Designing a minibinder against EutQ

The target is the ethanolamine utilization protein EutQ from Hyphomicrobiales.

Target sequence: MNDVYHFRSTDMIYSQMQIYSGGYASTCSLVTPEISKTLGATIATFNGSSVDWTTEYDQISVALGGVMRIRTGEAYDYAIEAKLGDVVWLPKGTPLKYEGDSGIMFFVPYPVDWRLRGQPVRPKPWPASVR

Starting binder: SEYKMTKKQLKKLGEKLLKESKSGMMSLDELAAYIEWIADYSGLGSDSIKQRIADAKANGDFEELNSILQELIDILEAEADEDDDQ

Computed backbone of the complex, before any changes:
């Protein structure tokens, strides 16, 4: 078994997110449950958008460009502004807003199959159409 | 891996995905892939459903994708009542 993957930046396809706030956000899913049992990997962009989320996973992230802002706290009053090379740790259960001005962030969620957790059996087959 | 999700479990997954989609934390391609997966896994993935998913992806139509997902949830709910081991 040889499951080493090379994701060339020029081959990455970004898919838009459903943004209610205005602006734009997108993701490129790299490591998904199709190829990993543990860590996931995604690159996301945020430009003029505000996306509300509460993490269902532990997440380590690194800022790859632009201005990435992560607002947390009960009234979203605590703001992290991540610059190129900054690393952000977000434990499971963190309520947040993802914002940015041409922000680019690499995200590693654990576990990769967090959307499927709480199911009594592993789902198979995983859809081949996830691209 | 020898066990599969019950229709009640698939319904719950669908509802969770619908909430996530409406919160804005799901991309178009992710939403479409999960809907297709639920449809295929549950045996509800007709050619018509797959074509509707493909068209909604091409048009960036999150509302249609959410509608398809809700339709699957409703069918799974009805069938789960018949399949429960009560």
């Amino acid at each position: 078994m040889n499951d080493v993957y090379h994701f060339r930046s020029t081959d990455m396809i970004y898919s838009q997110m459903q943004i209610y706030s205005g602006g734009y956000a997108s993701t490129c899913s790299l490591v998904t449950p199709e190829i990993s049992k543990t860590l996931g990997a995604t690159i996301a962009t945020f430009n003029g958008s505000s996306v509300d989320w509460t993490t269902e996973y532990d997440q380590i992230s690194v800022a790859l460009g632009g201005v990435m802002r992560i607002r947390t706290g009960e009234a979203y009053d605590y703001a992290i502004e991540a610059k190129l090379g900054d690393v952000v740790w977000l434990p499971k259960g963190t309520p947040l807003k993802y914002e940015g001005d041409s922000g680019i962030m690499f995200f590693v969620p654990y576990p990769v199959d967090w959307r499927l957790r709480g199911q009594p059996v592993r789902p198979k087959p995983w859809p081949a159409s996830v691209r | 891996s020898e066990y599969k999700m019950t229709k009640k479990q698939l319904k719950k997954l669908g509802e969770k995905l619908l909430k996530e989609s409406k919160s804005g934390m799901m991309s178009l391609d992710e939403l479409a892939a999960y809907i297709e997966w639920i449809a295929d896994y549950s045996g509800l993935g007709s050619d018509s459903i797959k074509q509707r998913i493909a068209d909604a992806k091409a048009n960036g139509d999150f509302e249609e994708l959410n509608s398809i997902l809700q339709e699957l949830i409703d069918i799974l709910e009805a069938e789960a009542d018949e399949d429960d081991d009560q």

All structures and binding changes here are computed predictions, not laboratory measurements.

1. Binder Glu30 forms a salt bridge with target Arg115. Suppose we claim that Glu30Lys improves on the starting design: do you agree? Disagree; predicted binding is far worse. No reliable pose emerges, plausibly because lysine brings positive charge up against the arginine.

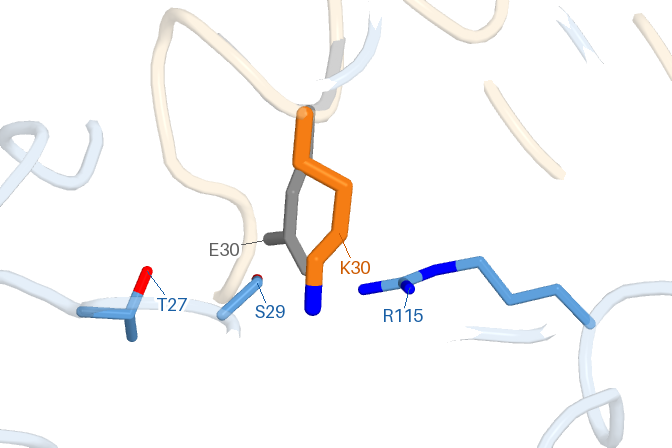
Glu30Lys laid onto the earlier pose near target Thr27, Ser29 and Arg115, with the old side chain gray, the new orange and the target blue. Dashes in these pictures mark polar contacts in a single prediction; the description keeps to bonds found in a majority of the models.

2. Binder Ser1 grazes target Arg122, while Phe62 rests on target Gln16, Met17 and Gln18. What affinity change is expected from Ser1Ala with Phe62Thr? A large decrease is predicted. The candidate finds no dependable placement. Losing the broad ring is the likelier cause, though the replacements come together.

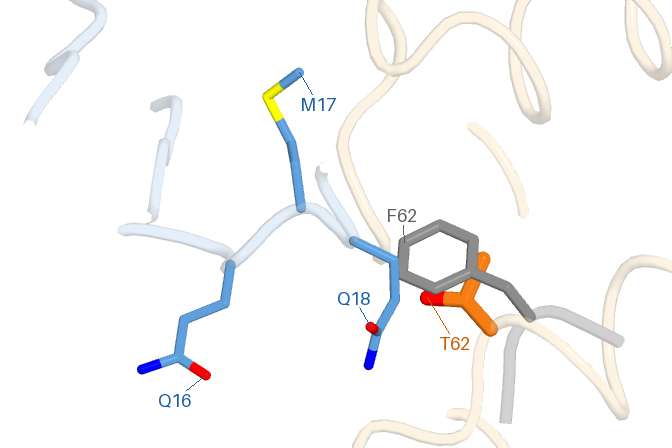
Phe62Thr with target Gln16, Met17 and Gln18.

3. Binder Glu20 lies against target Trp53, Trp114 and Arg115, pairing with the arginine's charge; Ser23 skims target Tyr20 and Val51 through Trp53. How would you describe the impact of Glu20Asp with Ser23Ala? Strongly positive, by prediction, and this becomes the running best. Asp20 keeps the salt bridge despite nearby target Glu56, Ala23 settles on Trp53, and binder Met25 gains a backbone hydrogen bond to Arg115. Smaller side chains may allow a closer fit.

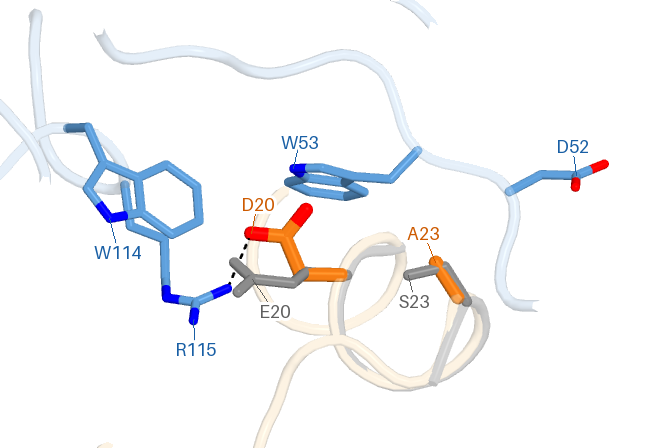
Glu20Asp and Ser23Ala with target Asp52, Trp53, Trp114 and Arg115.

4. Binder Asn66 only brushes target Gln18. Is Asn66Tyr predicted to bind more weakly than the running best, or more strongly? More strongly, the prediction says, so we keep it. The tyrosine merely grazes target Gln18 and Tyr20, but binder Leu13 regains contact with target Leu116, so the benefit may be indirect.

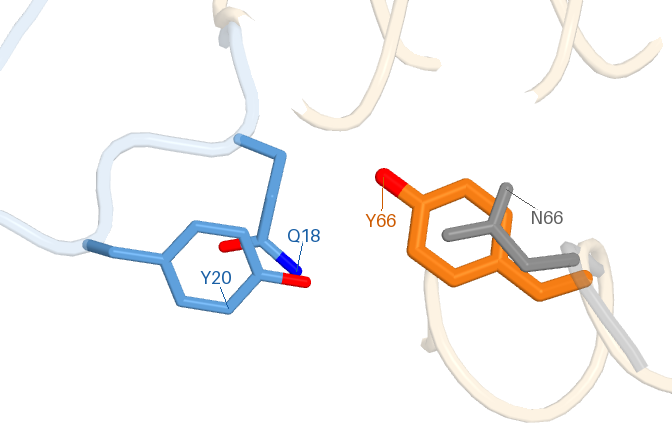
Asn66Tyr with target Gln18 and Tyr20.

5. Binder Lys57 has no lasting contact with the target. Does Lys57Glu strengthen predicted binding? No; the computed result roughly matches the running best, which stands. Glutamate also stays clear, presumably leaving the charge reversal little to act on.

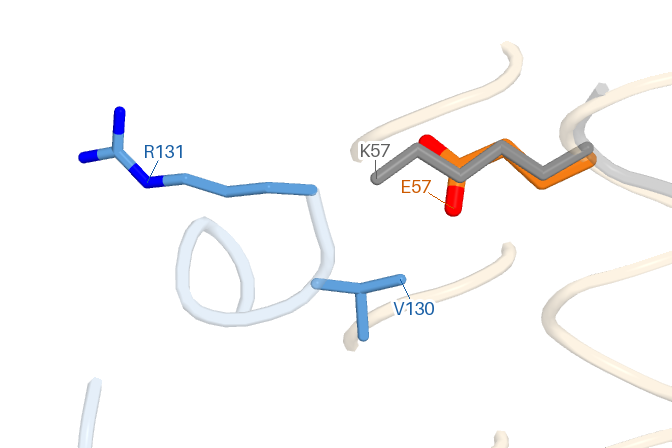
Lys57Glu with target Val130 and Arg131.

6. Binder Met26 leans on target Arg115, and Tyr66 skims target Gln18 and Tyr20. Met26Leu with Tyr66Asn is expected to make a better binder: agree or disagree? Disagree; it is predicted to bind worse. Leu26 still meets Arg115 and Asn66 hydrogen-bonds to Gln18, but binder Leu13 leaves target Leu116. Undoing the helpful tyrosine probably accounts for the decline.

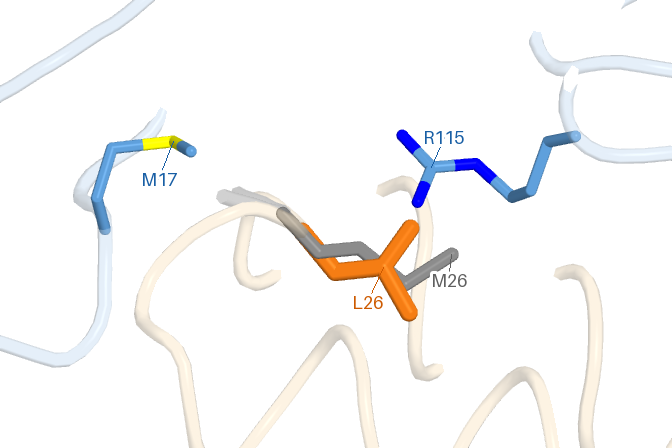
Met26Leu with target Met17 and Arg115.

7. Binder Leu13 sits on target Leu116, and Phe62 covers target Gln16 through Gln18. What should Leu13Met with Phe62Tyr do to predicted affinity? It falls steeply. Met13 retains Leu116, and Tyr62 adds hydrogen bonds to the backbone of Gln16 and Gln18. Perhaps accommodating the hydroxyl costs more than those bonds repay, though methionine could contribute.

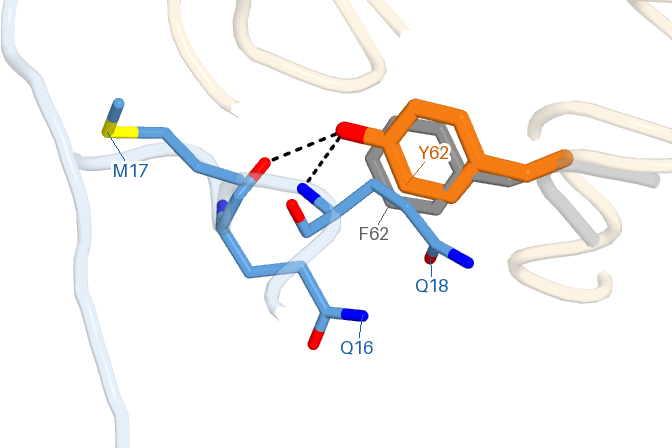
Phe62Tyr with target Gln16, Met17 and Gln18.

8. Binder Glu2 makes a salt bridge with target Lys124, and Met26 lies on target Arg115. How would you rate the predicted impact of Glu2Gln with Met26Leu? Positive, most likely, and both enter the running best. Gln2 lets go of the target, Leu26 stays on Arg115, and binder Glu30 trades its Arg115 salt bridge for a hydrogen bond to target Ser29. These contacts neither explain the gain nor show which replacement earns it.

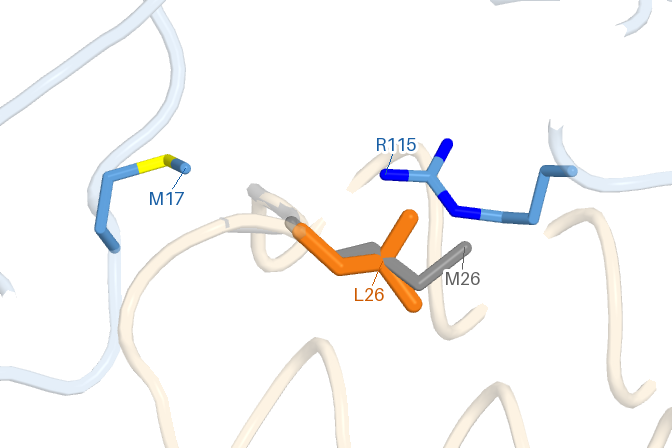
Met26Leu with target Met17 and Arg115.

9. Binder Glu63 hydrogen-bonds to target Tyr20. Is Glu63Asp expected to bind more weakly or more strongly? Probably neither, so Glu63 stays. The shorter aspartate loses that bond and just brushes target Gln18, suggesting that the bond contributes little.

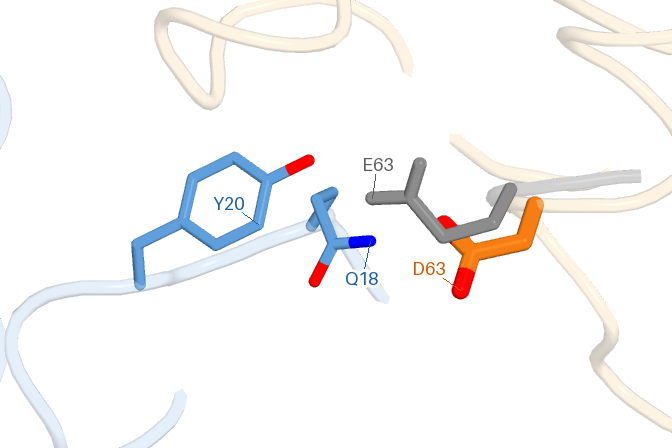
Glu63Asp with target Gln18 and Tyr20.

10. Binder Leu17 grazes target Arg115, and Phe62 rests on target Gln16 through Gln18. Is Leu17Ile with Phe62Tyr expected to bring stronger binding? No, predicted binding weakens sharply. Ile17 still grazes Arg115 and Tyr62 again bonds to the target backbone, but binder Leu28 and Asp29 lose contacts with target Gln16 and Ser15, respectively. Its recurrence makes the tyrosine the main suspect.

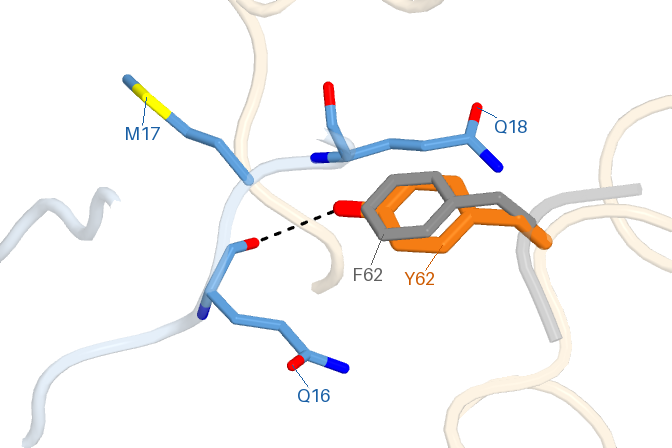
Phe62Tyr with target Gln16, Met17 and Gln18.

11. Binder Met25 nestles against target Val51, Trp53 and Tyr98, while Tyr66 skims target Gln18 and Tyr20. Would you agree that Met25Phe with Tyr66Phe is expected to bind better? The prediction disagrees: it is far worse. Both new residues keep the same partners, so the contacts offer no explanation. A rigid ring may fit poorly where flexible methionine lay, or the hydroxyl at 66 may matter.

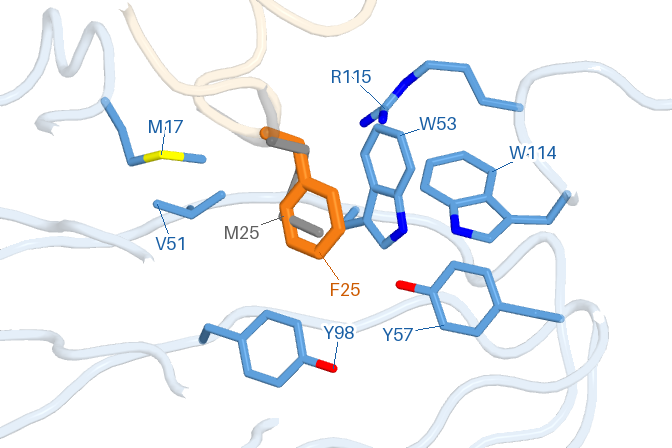
Met25Phe with target residues including Val51, Trp53 and Tyr98.

12. Binder Lys22 lightly touches target Gln18 and Tyr20, and Glu30 hydrogen-bonds to target Ser29. What affinity change is expected from Lys22Phe with Glu30Ser? A decrease. Phe22 lies against Tyr20, but Ser30 hardly reaches Ser29, and binder Leu26 slips off target Arg115. Those losses may outweigh the new aromatic contact.

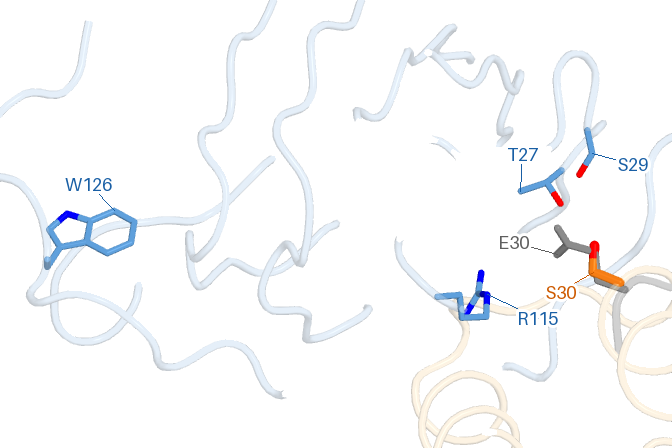
Glu30Ser with target Thr27, Ser29, Arg115 and Trp126.

13. Binder Asp20 touches target Trp53 and pairs with Arg115, close to the like charge of target Glu56. What impact would Asp20Glu have on modelled binding? Negative, most likely. Glutamate keeps the salt bridge and reaches target Trp114, yet binder Lys16, Met25 and Leu26 each lose an interaction with Arg115. The shorter acid apparently leaves its neighbours better placed, supporting its share in the third candidate's gain.

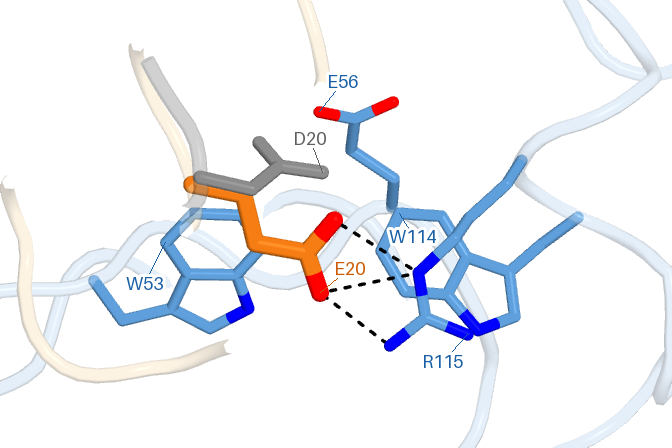
Asp20Glu with target Trp53, Glu56, Trp114 and Arg115.

14. Binder Leu26 rests on target Arg115. Would predicted binding be weaker or stronger with Leu26Ile? The two come out roughly equal, and leucine stays. Isoleucine holds the same contact, while binder Glu30 switches from target Ser29 back to Arg115. Either branched side chain seems to suit the arginine's hydrocarbon stem.

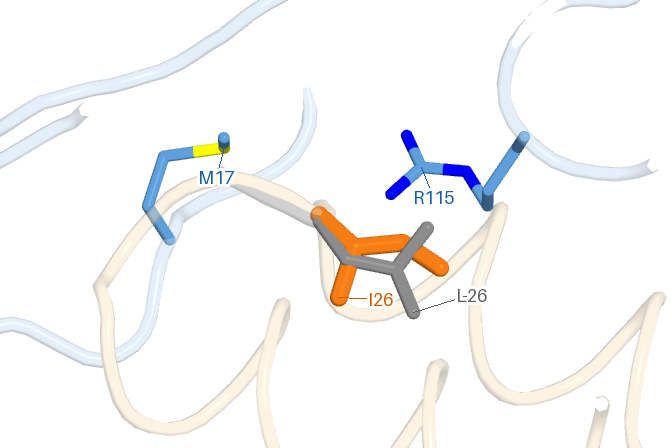
Leu26Ile with target Met17 and Arg115.

15. Binder Asp20 meets target Trp53 and Arg115, and Met25 fits against target Val51, Trp53 and Tyr98. Does Asp20Asn with Met25Leu strengthen computed binding? No, it is predicted to be much weaker. Neutral Asn20 loses the salt bridge and rests on target Trp114, while Leu25 gives up Val51 and Tyr98. Lost charge, shorter reach or both could be responsible.

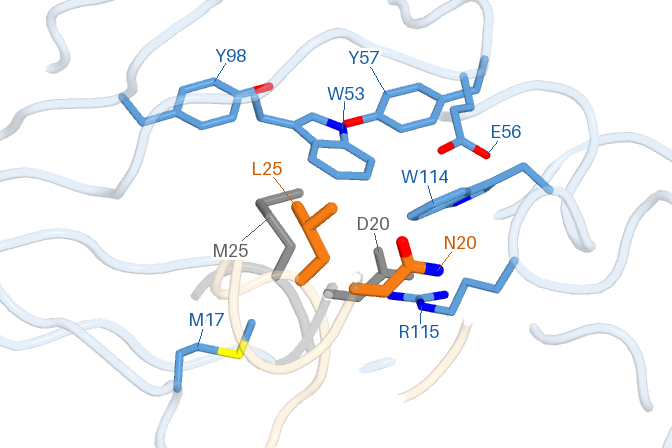
Met25Leu and Asp20Asn with target residues including Trp53, Tyr98, Trp114 and Arg115.

16. Binder Gln9 brushes target Gln119, and Phe62 covers target Gln16 through Gln18. Gln9Asn with Phe62Lys beats the running best: agree or disagree? Disagree; predicted binding is far worse. Asn9 falls out of contact, Lys62 only skims Gln16 and Met17, and binder Asp29 loses a hydrogen bond to target Ser15. A slender, charged chain is probably a poor substitute for the flat ring.

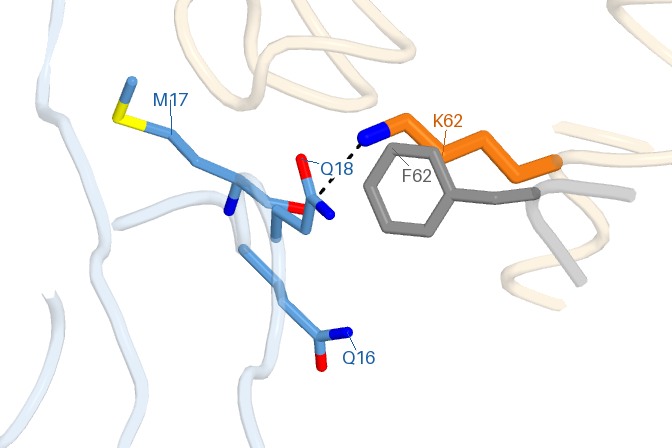
Phe62Lys with target Gln16, Met17 and Gln18.

17. Binder Gln9 makes only glancing contact with target Gln119. What affinity change is expected from Gln9His? None to speak of, so glutamine remains. Histidine settles on target Pro120, but this peripheral contact seems to add little.

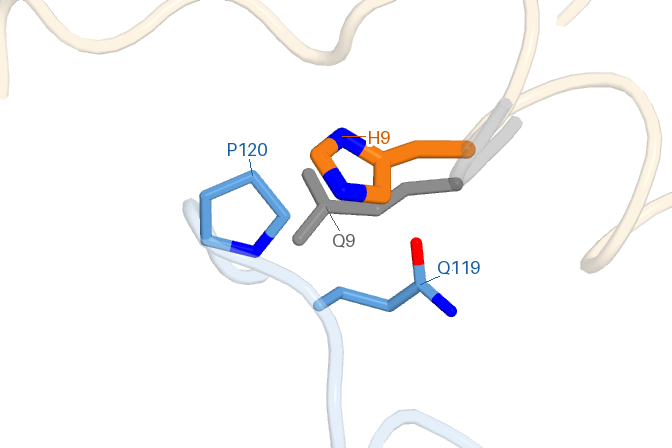
Gln9His with target Gln119 and Pro120.

18. Binder Ala33 has no persistent partner on the target. How would you describe the predicted impact of Ala33Arg? Negligible, most likely, and it is not kept. Arginine approaches target Glu34 without forming a salt bridge, so it probably gains little from the opposite charge.

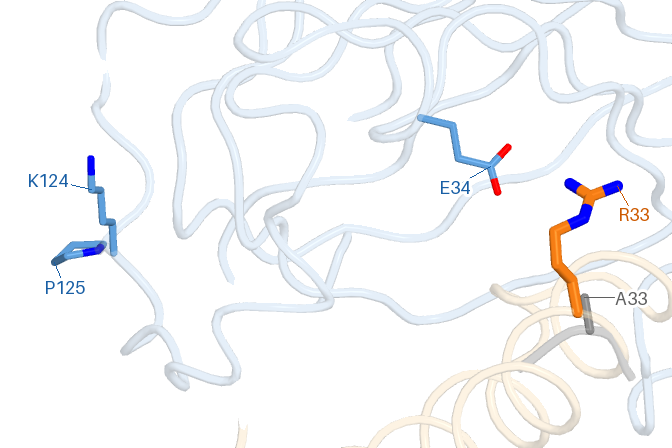
Ala33Arg with target Glu34, Lys124 and Pro125.

The best design overall is the eighth candidate, carrying Glu2Gln, Glu20Asp, Ser23Ala, Met26Leu and Asn66Tyr. It has a confidently modelled interface and is predicted to bind far better than the start.

Final binder: SQYKMTKKQLKKLGEKLLKDSKAGMLSLDELAAYIEWIADYSGLGSDSIKQRIADAKANGDFEELYSILQELIDILEAEADEDDDQ

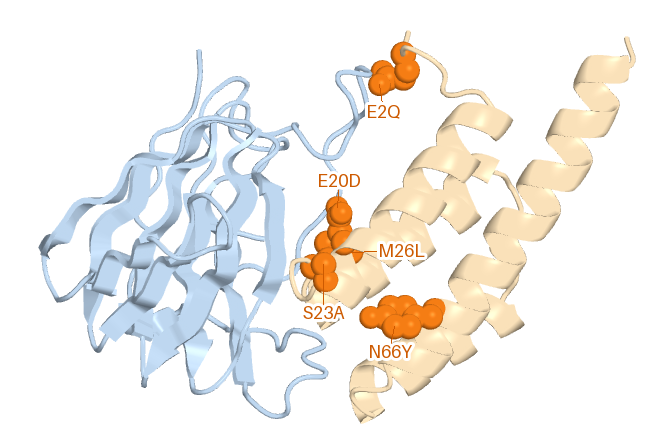
The final complex, with the target pale blue, the binder pale orange and side chains that differ from the start as orange spheres.

What does this target want from a binder? Around target Trp53 and Arg115, the predictions favor a short acid at binder position 20, alanine at 23, flexible methionine at 25 reaching target Val51 and Tyr98, and leucine or isoleucine at 26. Along target Ser15 through Gln18, they favor phenylalanine at 62, with binder Leu28 and Asp29 supplying hydrogen bonds. Tyrosine is preferred at 66 and glutamate is worth keeping at 30, while positions 9, 33, 57 and 63 tolerate the single replacements tried.

The predictions argue against positive charge at 30 and a longer acid at 20. They also discourage neutralizing Asp20 or replacing Met25 or Phe62, although those changes were only tested in pairs. An added hydrogen bond or ring contact is no guarantee of better predicted binding, especially when neighbouring contacts give way.